# A helical minibinder against copper resistance protein C

The target, copper resistance protein C from Kushneria: MNALKRWMAPLFLIALSVSTQALAHAHLKEATPGEKASVSAPHEISLTFSEGLELPFSGVDVVGTDGNAVTLDEARLQDGGKTLVTPINESLESGSYDVRWHVLSVDGHKTQGQYRFDVTP

The starting binder: MSEEERLREIFRRIFARYGIEVERQGEGFLRRNWAMLRRRLTEGEIERLLEEMEELVELDEREGIAGDAADFVEAYVAVIRRLEAERQ

Backbone model:
């Protein structure tokens, strides 16, 4: 089997596993700043999930609606591994920001999502 | 190389490719996963898992076809579940 055919078999297995594993997926339960929140310039993004997370395979990106990426510091886990905390390493100007997150649960399942919050003057 | 060392090498290669620092981010994952493999799989099943994962890492190093490091962990979990299901 050539290299491409060998890779296709694992990708096929990954696709099948997604259909059967809904009970083990990490769900976003709480965010600070939250969806559609309007806040003073926050110093971190804090996301709490229904399951524990694998830190090396989990992360957050934040982008202003002008398209500029926000500088973040290294993420850490809190709350028994269910809360992903990512410090913000700059002062956010007023405006709208998209939070894009991806996490891997300790049960080995990926989930992802996004939401928006606003920073007030 | 022992099976534990092979598992650690597989994930060290993944960590290096995807910017994950082992001392700060990866050691807990490695310890938990080795303990889990010993509980759930036979030695023969662990050998098959390691062979499949070594091939996947080599393929990605050569072809660059994975989207991120989590793809490997999902594949890893899927192989474990397949091996357990084959036992029936």
């Amino acid at each position: 089997m050539n290299a491409l055919k060998r890779w296709m078999a694992p990708l096929f297995l990954i696709a099948l596993s997604v259909s059967t594993q809904a009970l083990a997926h990490a769900h976003l339960k709480e965010a600070t700043p939250g969806e559609k929140a309007s806040v003073s310039a926050p110093h971190e993004i804090s996301l709490t999930f229904s399951e524990g997370l694998e830190l090396p395979f989990s992360g957050v990106d934040v982008v202003g609606t002008d398209g500029n990426a926000v500088t973040l510091d290294e993420a850490r886990l809190q709350d028994g591994g269910k809360t992903l905390v990512t410090p913000i390493n700059e002062s956010l100007e007023s405006g709208s920001y998209d939070v894009r997150w991806h996490v891997l649960s300790v049960d080995g399942h990926k989930t992802q999502g996004q939401y928006r919050f606003d920073v007030t003057p | 190389m022992s099976e534990e060392e092979r598992l650690r090498e597989i994930f060290r290669r993944i960590f290096a490719r995807y910017g994950i620092e082992v001392e700060r981010q990866g050691e807990g994952f490695l310890r938990r996963n080795w303990a889990m493999l010993r509980r759930r799989l036979t030695e023969g099943e662990i050998e098959r898992l390691l062979e499949e994962m070594e091939e996947l890492v080599e393929l990605d190093e050569r072809e660059g076809i994975a989207g991120d490091a989590a793809d490997f962990v999902e594949a890893y979990v899927a192989v474990i579940r397949r091996l357990e299901a084959e036992r029936q």

The site combines a hydrophobic patch (Pro56, Phe57 and Leu104) with charged side chains (Glu54, Glu74 and Lys110). The binder covers the patch with residues including Phe15, Phe29, Ala69 and Val73, and meets the charges with Arg32, Arg24, Asp68 and Asp71. All structures and binding effects here are computed, not measured. Each mutant is compared with the template, the best design up to that point.

## Phe29Met/Arg62Val

This pair is predicted to destabilize the complex severely. Phe29, in helix 2, rests against the target's Glu54 and Phe57, while Arg62 has no lasting target contact. The mutant cannot be placed reliably. Losing an aromatic partner for Phe57 is a plausible cause, but the substitutions are not tested separately.

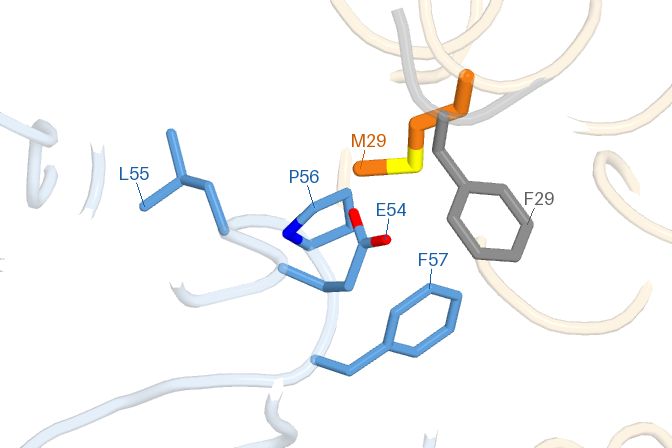
Phe29Met overlaid on the template pose near Glu54, Leu55, Pro56 and Phe57, with the old side chain gray, the new one orange and target residues blue. Here and below, any dashes link polar atoms that lie close in one sampled model; the description keeps to bonds found in a majority of the models.

## Ala66His/Phe72Tyr

Together these substitutions are predicted to impair binding. Neither Ala66, in a loop, nor Phe72, in helix 4, steadily touches the target, so lost contacts do not explain the mutant's uncertain placement. The template stands.

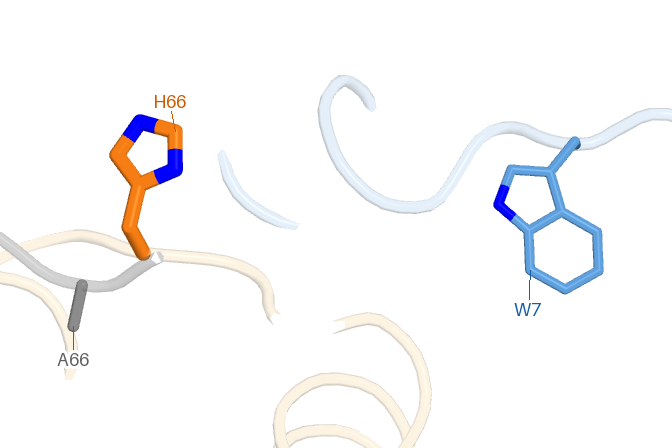
Ala66His with the target's Trp7.

## Asn33Gln/Met36Arg

This mutant is predicted to improve binding and becomes the template. In helix 2, Asn33 only grazes the target's Glu54, whereas the longer glutamine hydrogen-bonds to it. Met36 has no steady partner, but arginine donates a hydrogen bond to the backbone of the target's Val106. The binder's Ala70 also meets Phe57. Longer polar side chains appear to suit this edge, though their individual contributions are unknown.

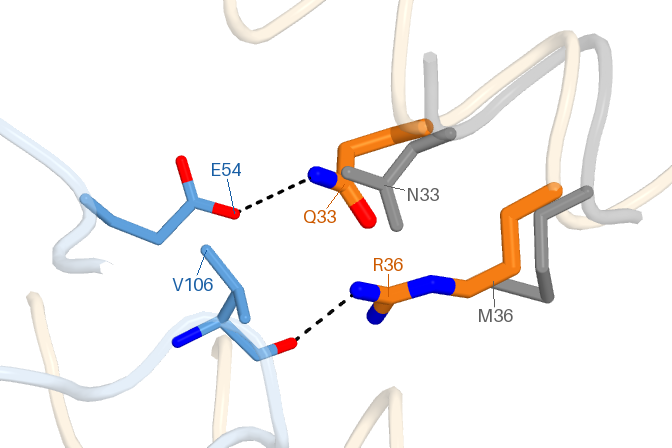
Asn33Gln/Met36Arg with the target's Glu54 and Val106.

## Val77Arg

Arginine here is predicted to impair binding greatly. Val77, in helix 4, sits against the target's Gly108, where the lack of a side chain allows close approach. A long, charged residue probably cannot fit, and no dependable binding mode emerges.

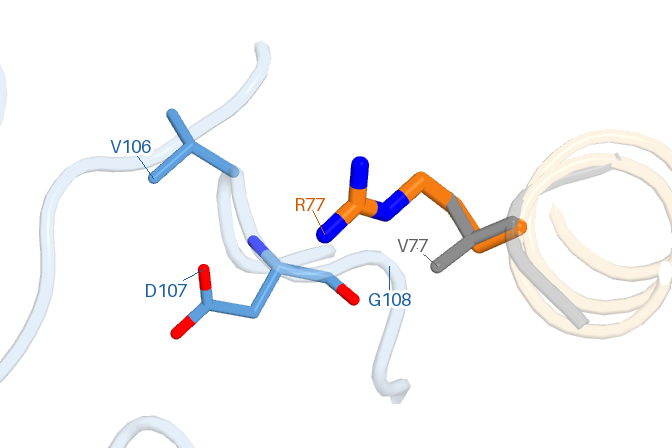
Val77Arg overlaid on the template pose near the target's Val106, Asp107 and Gly108.

## Arg32Tyr

A large destabilization of the complex is predicted. Arg32, in helix 2, forms a salt bridge with the target's Glu54. Tyrosine can donate a hydrogen bond but supplies no positive charge, and the mutant finds no well-defined position.

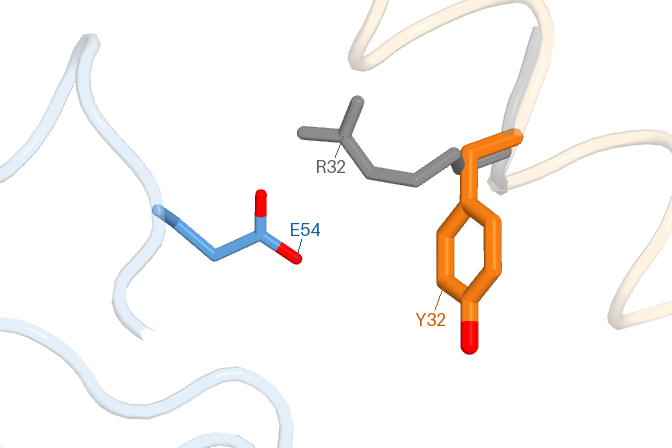
Arg32Tyr overlaid on the template pose beside the target's Glu54.

## Arg32Leu

Leucine is also predicted to impair binding severely. It offers the target's Glu54 neither charge nor a hydrogen bond, and placement is again uncertain. Both replacements point to the salt bridge as the likely requirement, and Arg32 stays.

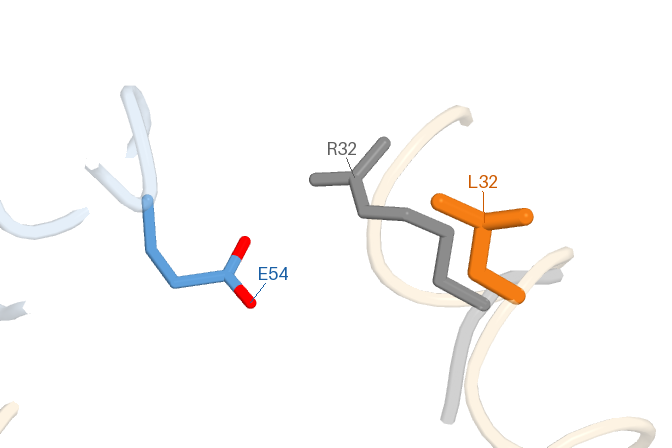
Arg32Leu overlaid on the template pose beside the target's Glu54.

## Val22Asn

The substitution is predicted to stabilize the complex and is carried forward. Val22, in a loop, has no persistent target contact, while asparagine hydrogen-bonds to the target's Glu74, already the partner of Arg24.

The binder also shifts. Its Gln25, Phe29 and Glu74 gain contact with the target's Leu55, Pro56 and Gly108, respectively. Its Ile20 leaves Pro56, Ala70 leaves Phe57, and Asp71 loses its salt bridge to Lys110. The benefit may reflect this rearrangement as well as the new bond.

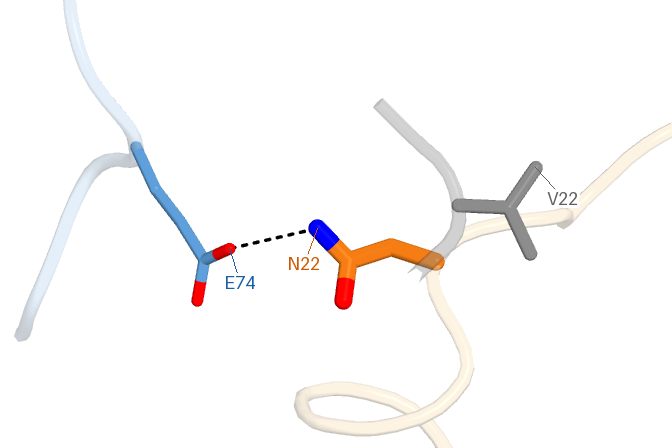
Val22Asn with the target's Glu74.

## Glu3Lys

Predicted binding is essentially unchanged, so Glu3 is retained. Although the binder's position shifts, neither side chain at this helix 1 position engages the target.

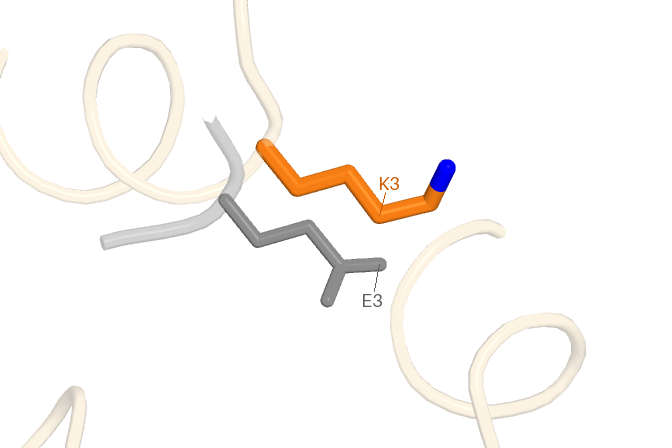
Glu3Lys, with no target residue near enough to draw.

## Ala69Ile

The complex is predicted to be strongly destabilized. Ala69, in helix 4, lies against the target's Phe57, and with isoleucine the binder has no reliable placement. The branched side chain probably crowds a space that suits a methyl group.

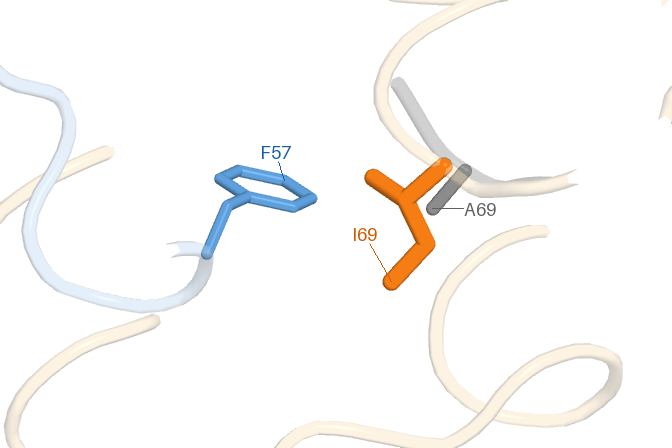
Ala69Ile overlaid on the template pose beside the target's Phe57.

## Arg82Ser

Serine is predicted to impair binding sharply, leaving the binding mode unresolved. Arg82 has no steady target partner, so the contacts give no explanation. Serine's lower helix propensity might unsettle the end of helix 4.

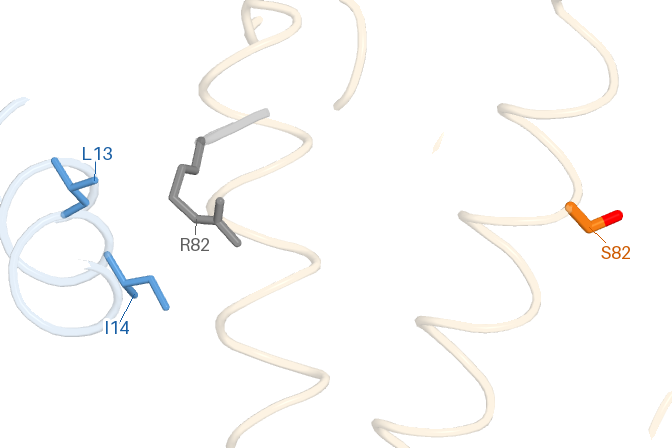
Arg82Ser overlaid on the template pose with the target's Leu13 and Ile14.

## Glu74Val

Valine is predicted to improve binding, and this mutant becomes the template. The binder's Glu74, in helix 4, rests on the target's Gly108, whereas valine leans against Lys110. A small nonpolar group may suit the lysine's hydrocarbon stem, and it removes a negative charge near the target's Asp107.

As the binder moves, Ala70 regains Phe57, Asp71 recovers its salt bridge to Lys110, and Gln25 hydrogen-bonds to the backbone of the target's Ala75. Gln25 gives up Pro56, and Arg81 loses a salt bridge to Asp107.

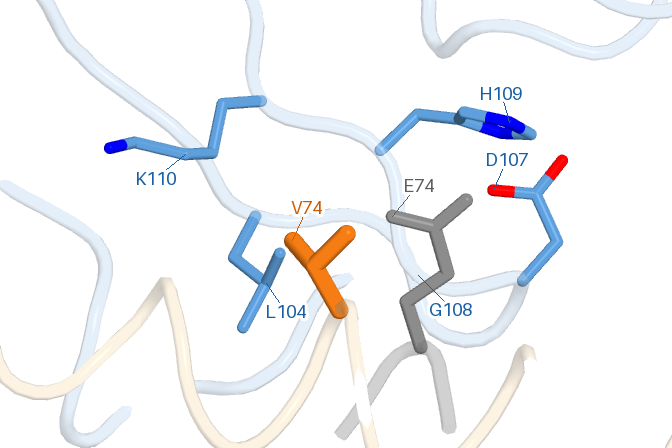
Glu74Val with the target's Leu104, Asp107, Gly108, His109 and Lys110.

## Arg48Glu

This charge reversal is predicted to destabilize the complex greatly. Arg48, in helix 3, makes no regular contact with the target, so the interface does not explain why the mutant's position becomes uncertain.

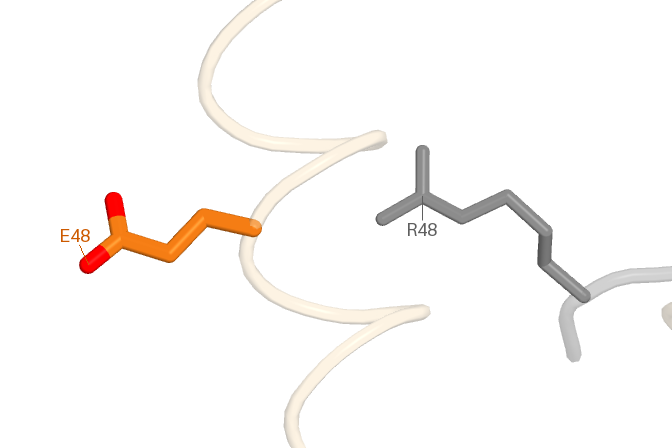
Arg48Glu overlaid on the template pose, with no target residue within drawing range.

## Arg48Glu/Ala75Lys

The pair has little predicted effect on binding and is not adopted. Neither binder position engages the target before or after, though Arg81 gains a salt bridge to the target's Asp107. Lys75, in helix 4, seems to offset Arg48Glu, perhaps by restoring some positive charge, but the single mutant's result could also reflect an erratic prediction.

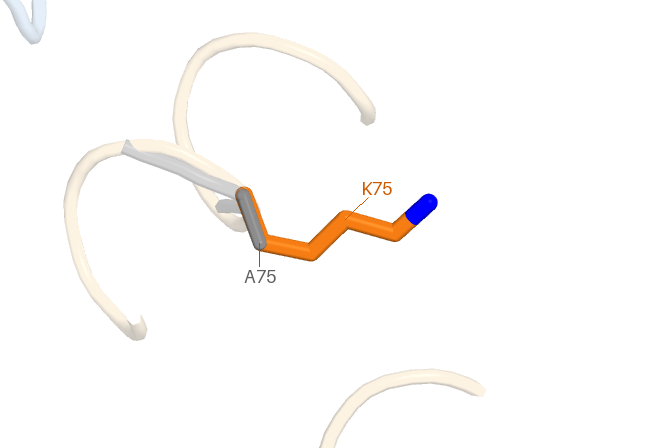
Ala75Lys, with no target residue close enough to show.

## Gly44Glu

The predicted stability of the complex hardly changes. Neither glycine nor glutamate at this helix 3 position has a steady target partner, and the template keeps Gly44.

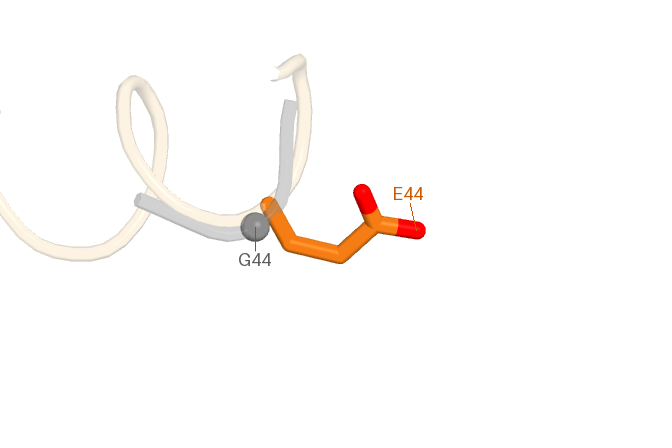
Gly44Glu, with no target residue nearby to draw.

## Tyr76Phe

Removing the hydroxyl is predicted to leave binding about the same, so Tyr76 stays. Neither ring in helix 4 engages the target. Arg81 trades a hydrogen bond to the backbone of the target's Asp107 for a salt bridge with that residue, without evident gain.

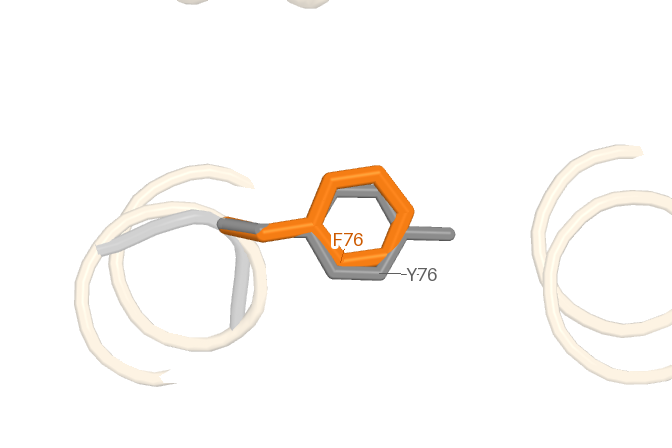
Tyr76Phe with the old binder overlaid on the new pose and no target residue in range.

## Arg12Glu/Glu63His

These substitutions are predicted to impair binding heavily, and the mutant cannot be positioned with confidence. Arg12, in helix 1, and Glu63, in helix 3, both lack lasting target contacts. The cause is unclear and cannot be assigned to either.

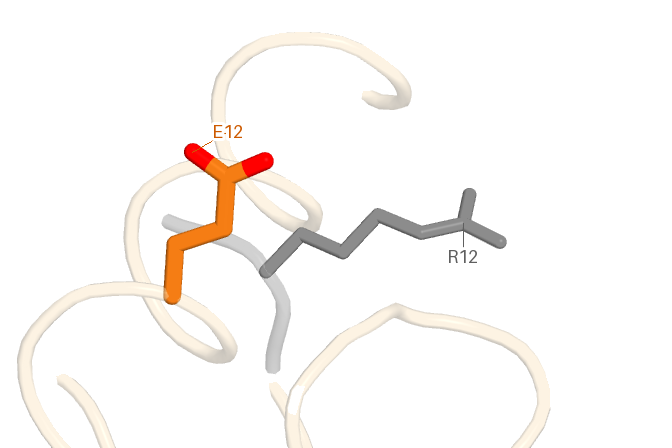
Arg12Glu overlaid on the template pose, with no target residue near enough to show.

## Ala16Glu

No appreciable change in binding is predicted, and the template is kept. Neither residue at this helix 1 position engages the target. Elsewhere, Arg81 gains a salt bridge to the target's Asp107 while Ile20 loses contact with Phe57.

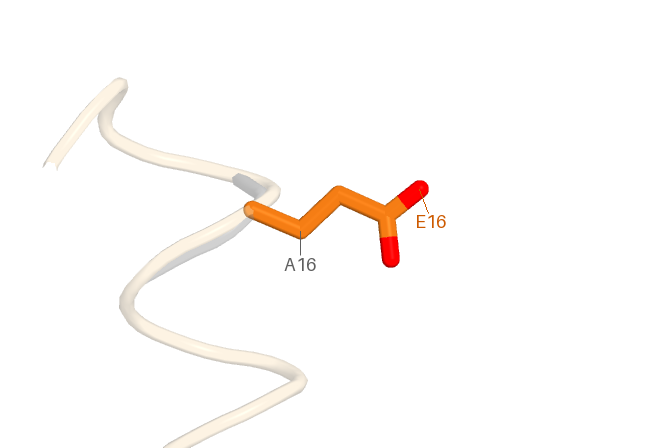
Ala16Glu with the old binder overlaid on the new pose and no target residue close enough to draw.

## What the target wants from a binder

The best design carries Val22Asn/Asn33Gln/Met36Arg/Glu74Val. It is predicted to bind far better than the starting binder, with a confidently modelled interface.

Its sequence: MSEEERLREIFRRIFARYGIENERQGEGFLRRQWARLRRRLTEGEIERLLEEMEELVELDEREGIAGDAADFVVAYVAVIRRLEAERQ

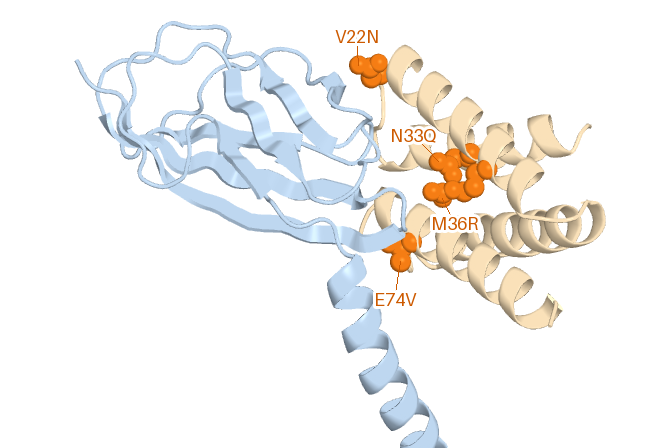
The final complex, with the target pale blue, the binder pale orange and the substituted side chains as orange spheres.

The predictions favor a snug nonpolar center. The binder's Phe15, Ile20, Phe29, Ala69, Ala70 and Val73 surround the target's Phe57, with Val73 also covering Leu104. Compact side chains suit helix 4: alanine at 69, valine at 74 against Lys110, and valine at 77 against Asp107 and Gly108.

Around this center, the predictions favor positive charges and hydrogen-bond donors. Arg32 and Gln33 meet the target's Glu54, Asn22 and Arg24 meet its Glu74, and Gln25, Arg36 and Arg81 reach the backbone of Ala75, Val106 and Asp107, respectively. The binder's Asp68 and Asp71 supply negative charge for Lys110.

The changes to avoid are added bulk at binder positions 69 and 77, loss of the charge at 32 and, less certainly, replacement of Phe29. Positions outside the interface also call for care: several tolerate substitution, but Arg82Ser and Arg48Glu on its own are predicted to impair binding greatly.